Reading a nanobody interface on a methionine sulfoxide reductase

A phenylalanine sits on a loop of peptide-methionine (R)-S-oxide reductase from Alphaproteobacteria, offering an aromatic ring amid charged neighbours. It is part of the site addressed here by a series of nanobody variants. Every structure and binding outcome below is computed, and none is measured.

The target sequence: MKFAPILALALLAAGGAGYYAYAQTRQPALHTERSPNALERLRNWVMDRNGTERAFDNQYWDHHETGIYVEARTGEALFASTNKFDSGSGWPSFTTPIDPDNIILREDNALGMRRIEVRSRRGNAHLGHVFDDGPRNSGGQRFCINSCAIRFIPRARMEAEGYGRYLSIVDGTAQTASR

The starting nanobody: QVQLVESGGGLVQAGGSLRLSCAASGRTLSDYVMGWYRQAPGKQRELVAAISSSGRTGYGDFVKGRFTISRGNAKNTVYLQMNSLSVEDTAVYYCAAFSDDYPGPPSGGGGEYYYWGQGTQVTVSS

The predicted pose of the binder on its target:
Amino acid sequence: MKFAPILALALLAAGGAGYYAYAQTRQPALHTERSPNALERLRNWVMDRNGTERAFDNQYWDHHETGIYVEARTGEALFASTNKFDSGSGWPSFTTPIDPDNIILREDNALGMRRIEVRSRRGNAHLGHVFDDGPRNSGGQRFCINSCAIRFIPRARMEAEGYGRYLSIVDGTAQTASR
Amino acid sequence: QVQLVESGGGLVQAGGSLRLSCAASGRTLSDYVMGWYRQAPGKQRELVAAISSSGRTGYGDFVKGRFTISRGNAKNTVYLQMNSLSVEDTAVYYCAAFSDDYPGPPSGGGGEYYYWGQGTQVTVSS
Repeated sequence: MKFAPILALALLAAGGAGYYAYAQTRQPALHTERSPNALERLRNWVMDRNGTERAFDNQYWDHHETGIYVEARTGEALFASTNKFDSGSGWPSFTTPIDPDNIILREDNALGMRRIEVRSRRGNAHLGHVFDDGPRNSGGQRFCINSCAIRFIPRARMEAEGYGRYLSIVDGTAQTASR
Repeated sequence: QVQLVESGGGLVQAGGSLRLSCAASGRTLSDYVMGWYRQAPGKQRELVAAISSSGRTGYGDFVKGRFTISRGNAKNTVYLQMNSLSVEDTAVYYCAAFSDDYPGPPSGGGGEYYYWGQGTQVTVSS
């Protein structure tokens, strides 16, 4: 009887350490609550600690409104709705950035797989990855972006919010912003 | 080693219905996204429907409420109820399962992160 309590405590302690380590590698269970604090925690985990939102359980994966997507913290313009496509991946996908000077591409060898990380230039924050499996008639690239790292500006608000220089891209009269 | 086996495809008249089933074997996939993708000749593979490990669903825009994805109690089987079928729905329908937190190329090289079935033909005649 005296050994059973000690053995049980040791097993609980070992199981607790394993669960704690497992929980640190999973996306926070914040998406189901959708509170402002939960969204901020998810954003920080993605943008500062290179986390990835859950597929099909993020704000913009099926979003089709006309406008632009800006960096959630700095407001720097990143992607246009005219370059968004349905990849079926479960994350918002773009064929090209709205301005190539606003992103940084970096090699990422995490998890034993070579990928190309996409970061914001001004914010220096993790956004997602770019892959070569995009639409062939649009350059073959797929920028796979975490929704919580970006914020949507509808076309109707772009001029008022200082994004008027991108209206030609959103309206389909230009492909990407000029320098 | 995980295998996904589709069933329920075939020939159906326009306006008709089909129910697709996909069963996973080899391991438990309860923490994976499972879903249906289709590819018509000359077109790229596209999302039909997906269901996350937490039960959230997503549909391709062309579905327009006609299809419903559901998941079996053990979460290793996924179903697609397809109603009001039209000729444009003719394609090979593929079952897929993948981890919900590892974005990678879904068409290739995912290892234990992405699994694909062999596909089942759905043909809608007018």

Each variant is built on the best design so far, called the template, and compared with it. Numbering runs sequentially along each chain rather than following an antibody scheme.

Together, R56K and Y59R in CDR2 and P106L in CDR3 are predicted to make the binder far stickier toward the target. Binder Arg56 forms a salt bridge with target Asp57 but lies near the like-charged Arg34, whereas Lys56 rests against the target's Phe56 and Trp61. Binder Leu106 turns a glancing contact into packing against target Asp133 and Arg142, with a backbone hydrogen bond to Asp133, plausibly because leucine has the amide hydrogen that proline lacks. Position 59 stays marginal. The pose also shifts, so no edit earns the credit alone, and all three enter the template.

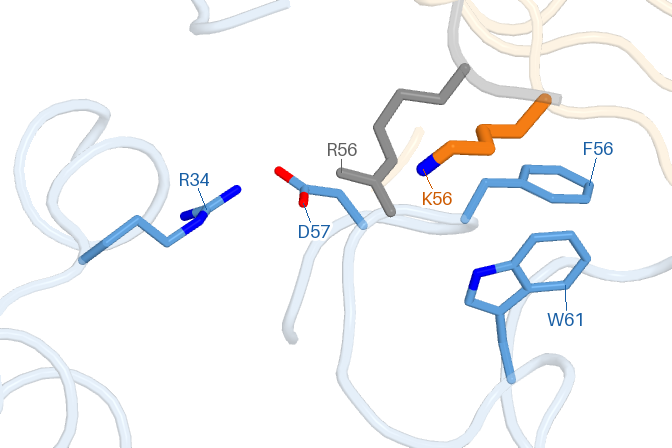
R56K near target Arg34, Phe56, Asp57 and Trp61, with the old side chain gray, the new one orange and target residues blue. These views use one predicted model apiece and draw its polar contacts as dashes; some don't hold up in repeat predictions, and the text doesn't count them.

With Y32G, Y102F and L106I, predicted binding worsens. Binder Gly32 loses the tyrosine's contact with target Tyr19. Binder Phe102 keeps its packing but, lacking a hydroxyl, drops the hydrogen bond to the target's Met113 backbone, while Ile106 retains the backbone bond to target Asp133. The binder also shifts and sheds CDR2 contacts, so the cause is hard to place.

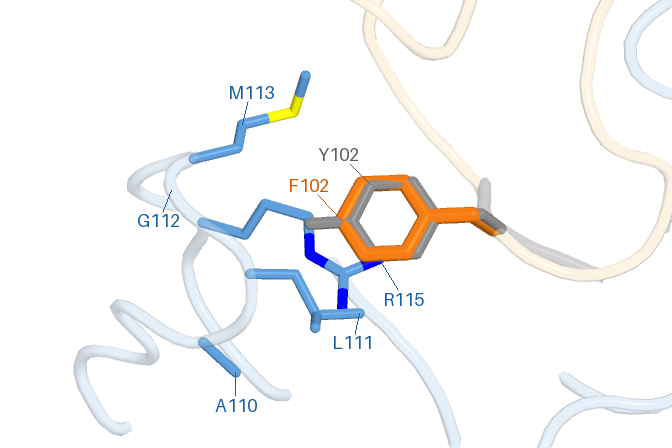
Y102F beside target Leu111, Met113 and Arg115.

The G104I variant is expected to be less able to bind. Both residues make a backbone hydrogen bond to target Arg142, but binder Asp100 loses its salt bridge to target Arg26. A branched side chain may disturb a loop shape that glycine adopts easily.

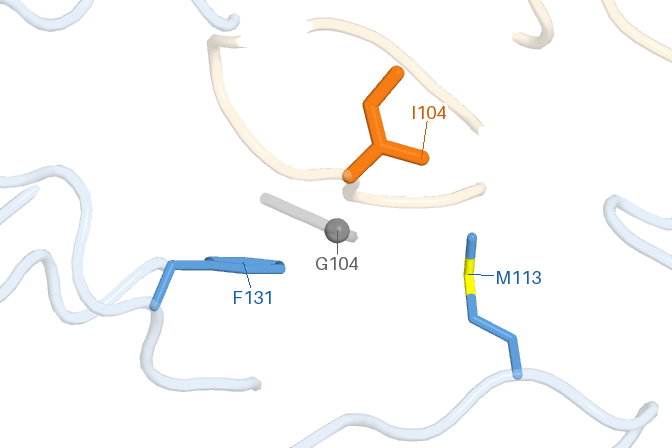
G104I beside target Met113 and Phe131.

P105W reduces modelled target engagement relative to the template. The proline lies against target Phe131, and tryptophan additionally reaches Met113, Arg115 and Asp133 and hydrogen-bonds to Asp132. Yet the pose moves, and binder Leu106 stops packing against target Asp133. Proline's compact ring may matter more for shaping CDR3 than for touching the target.

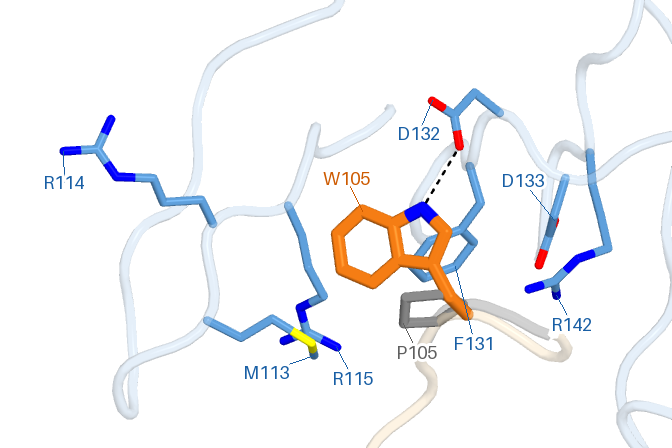
P105W among target Met113, Arg115, Phe131, Asp132 and Asp133.

S99L with Y102V renders the binder stickier in the prediction. Binder Leu99 trades serine's hydrogen bond to target Tyr22 for broader packing across Tyr19, Tyr22 and Arg26, where aromatic rings suit a greasy side chain. The smaller Val102 gives up target Arg115 and the bond to Met113, but touches Tyr22, Leu111 and Met113. Better contact with the target's helix may explain the gain, and both edits are carried forward.

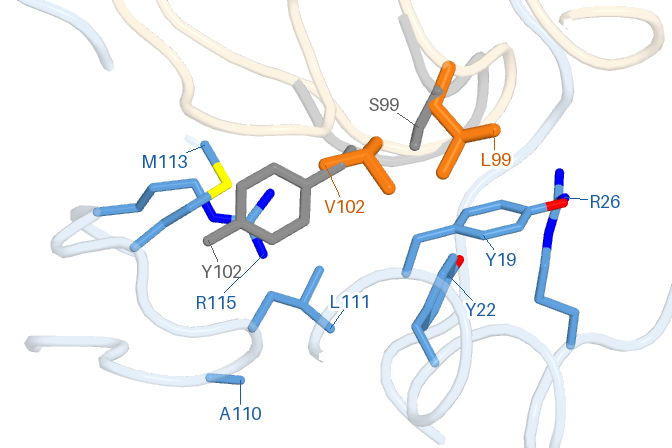
S99L and Y102V with target Tyr19, Tyr22, Arg26, Leu111 and Met113.

When T57D and E112I are made, computed binding holds. Binder position 57 only grazes the target either way. Ile112 still touches target Tyr19 but loses glutamate's hydrogen bonds to the Gly18 and Tyr19 backbone, suggesting that these add little net benefit. The template stays.

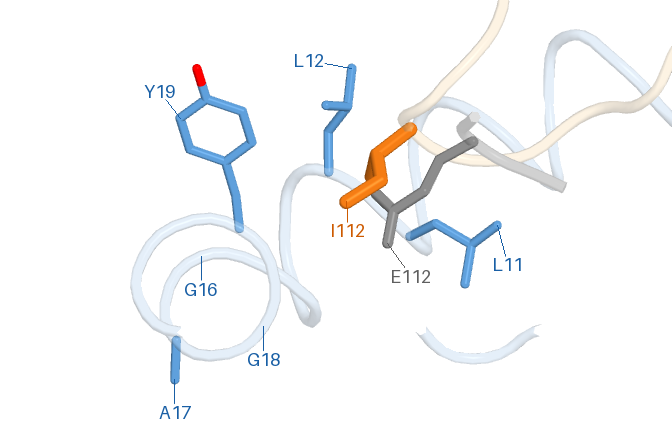
E112I near target Gly16, Gly18 and Tyr19.

The variant combining P103L, P105Y and Y113S is predicted to be far less able to bind. In the template, binder Pro103 nestles against target Thr52, Trp91 and Phe131, Pro105 makes only light contact, and Tyr113 spans target Gly18, Tyr19, Leu111 and Met113. The variant cannot be placed reliably on the target, so there are no new contacts to interpret.

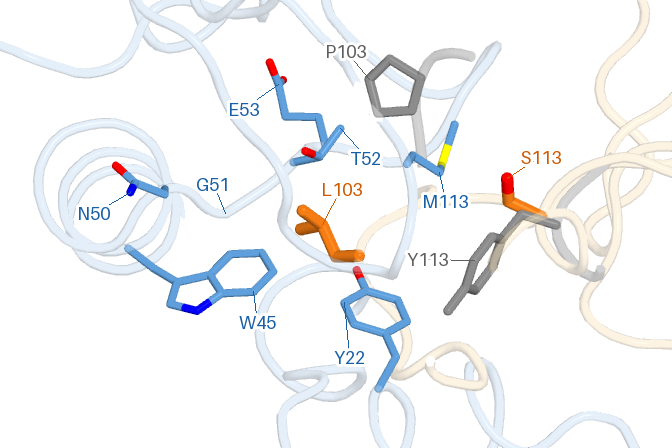
P103L and Y113S, laid onto the template's pose, near target Tyr22, Thr52 and Met113.

D31Y leaves predicted engagement comparable to the template's. Binder Asp31 has a salt bridge to target Arg26 and a hydrogen bond to Tyr19, while tyrosine simply leans on Arg26. Those polar links appear dispensable, and the edit is not kept.

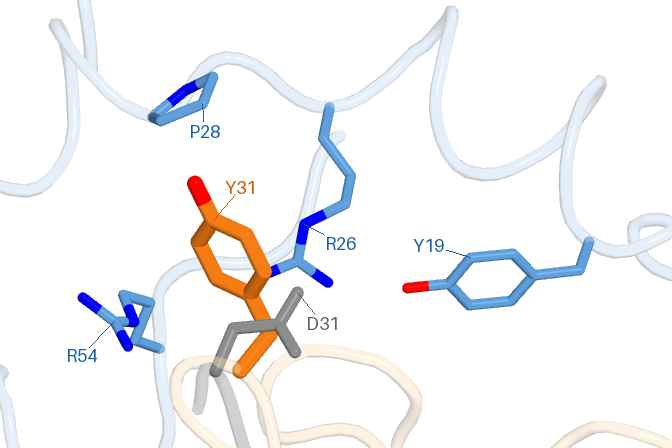
D31Y beside target Tyr19 and Arg26.

D31T plus Y113S makes the modelled binder no more or less sticky. Binder Thr31 keeps only the packing against target Arg26, and Ser113 surrenders nearly all the tyrosine's contacts. New contacts from binder Leu99 and Val102 to target Tyr19 may compensate. The template is unchanged, but the result points to the proline replacements as the likelier trouble in the earlier Y113S variant.

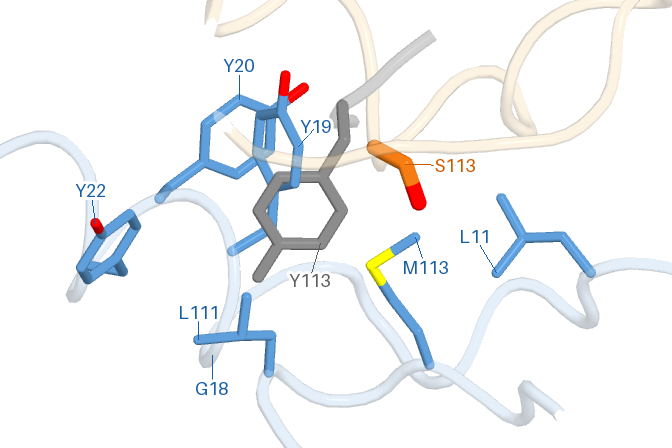
Y113S near target Gly18, Tyr19, Tyr20, Leu111 and Met113.

With V33W and P105M, binding is computed to worsen. Binder Trp33 adds target Ala55 to valine's contact with Phe56, and Met105 presses more closely than proline on target Phe131 and Asp133. Binder Tyr113 slips off target Gly18, but the contacts hardly explain the decline. Losing proline's backbone restraint is again a possibility.

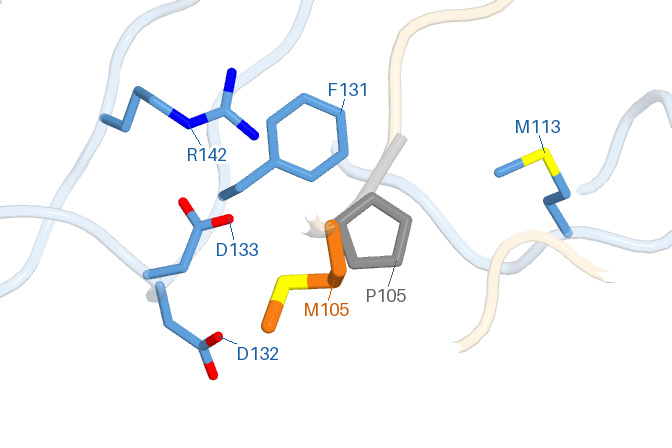
P105M beside target Phe131 and Asp133.

The G58P, F98W and Y113L variant is expected to leave the binder less able to bind. Binder Pro58 settles against target Phe56 and Trp61, which glycine only brushes. Trp98 reaches target Phe56, Ser89 and Trp91, where phenylalanine has no lasting contact. Leu113 loses the tyrosine's hold on target Gly18 and Met113. Since serine is tolerated at that position, the bulky Trp98 is a reasonable suspect, though it is not tested alone.

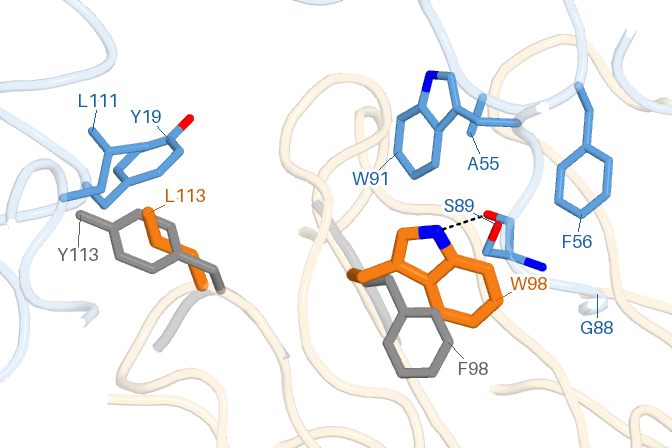
F98W and Y113L with target Tyr19, Phe56, Ser89, Trp91 and Leu111.

P103W sharply reduces predicted target engagement. Tryptophan keeps proline's contacts with target Thr52, Trp91 and Phe131 and the backbone bond to Arg115, and extends to Cys144, Ile145 and Asn146. Meanwhile binder Asp101 lets go of target Tyr22, and binder Arg27 of target Tyr19. The large ring probably overfills this pocket, at the expense of contacts along the helix.

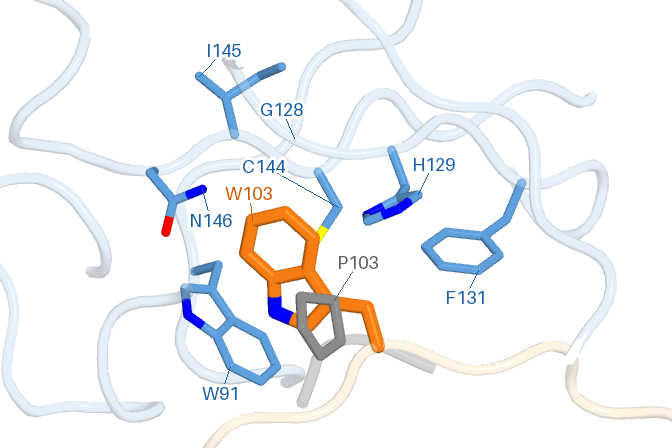
P103W among target Trp91, Phe131, Cys144, Ile145 and Asn146.

G58P alone is predicted to render the binder stickier. Proline lays its ring against target Phe56 and Trp61, which glycine scarcely reaches, although binder Ala50 and Lys56 stop packing against that phenylalanine. Proline pairs well with aromatic faces and may also stiffen CDR2. The edit joins the template, and its earlier companions, F98W and Y113L, now look responsible for that variant's decline.

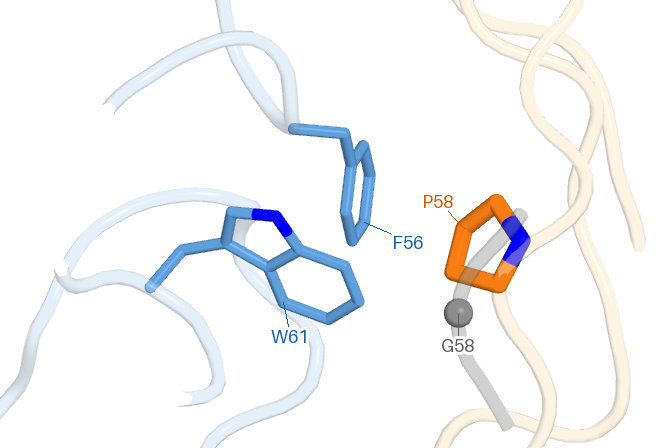
G58P beside target Phe56 and Trp61.

After R27L, L106W and G110M, modelled binding worsens. Binder Leu27 loses arginine's packing against target Tyr19 and Tyr20. Trp106 keeps the backbone bond to target Asp133 but leaves Arg142 and spreads over Ser87 and Gly88, while Met110 firms up a faint contact with target Met113. The binder's framework Gln44 also loses its hydrogen bonds to target Gly134 and Arg136. These losses may outweigh the added packing.

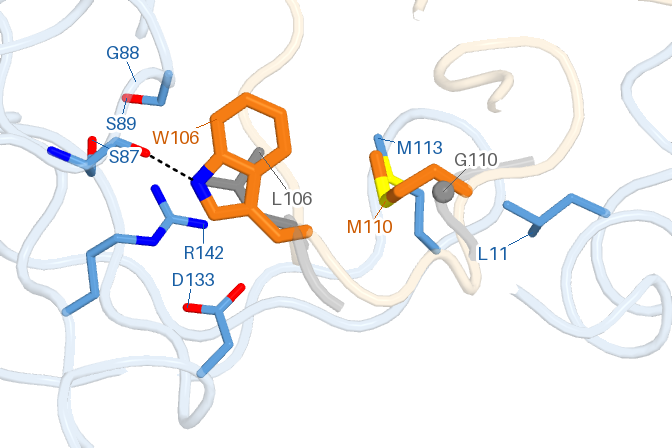
L106W and G110M near target Ser87, Gly88, Ser89, Met113, Asp133 and Arg142.

The P103A variant is expected to be about as able to bind as the template. Alanine loses target Thr52 and Trp91 but keeps Phe131 and the backbone bond to Arg115. Set beside P103W, this suggests that small size matters more here than the proline ring itself. The edit is not adopted.

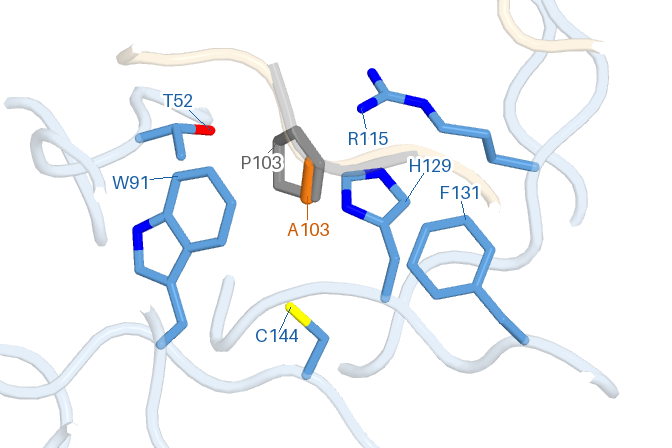
P103A among target Thr52, Trp91, Arg115 and Phe131.

The best design overall carries R56K, G58P, Y59R, S99L, Y102V and P106L. Its interface is modelled with confidence, and it is predicted to bind far better than the start.

Its sequence: QVQLVESGGGLVQAGGSLRLSCAASGRTLSDYVMGWYRQAPGKQRELVAAISSSGKTPRGDFVKGRFTISRGNAKNTVYLQMNSLSVEDTAVYYCAAFLDDVPGPLSGGGGEYYYWGQGTQVTVSS

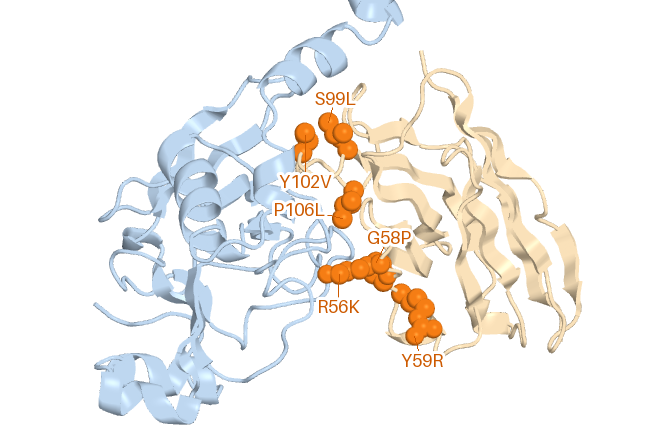
The final complex, with the target pale blue, the binder pale orange and side chains that differ from the start as orange spheres.

Against this target, the predictions favor a CDR3 with a compact centre: proline or alanine at binder position 103 by target Phe131, followed by Gly104 and Pro105, with backbone hydrogen bonds from the loop to target Arg115, Arg142 and Asp133. Around it they favor moderate aliphatic side chains, although these are supported only as groups of edits: Leu99 and Val102 at the target's helical tyrosines, and Leu106 at target Arg142. In CDR2 they favor Pro58 against target Phe56 and Trp61. Binder Asp100 and Asp101 complement the target's arginines, but are never varied.

Binder positions 31, 57, 112 and 113 appear more forgiving. What the predictions discourage is bulk at positions 103 to 105, even when a larger side chain touches more of the target.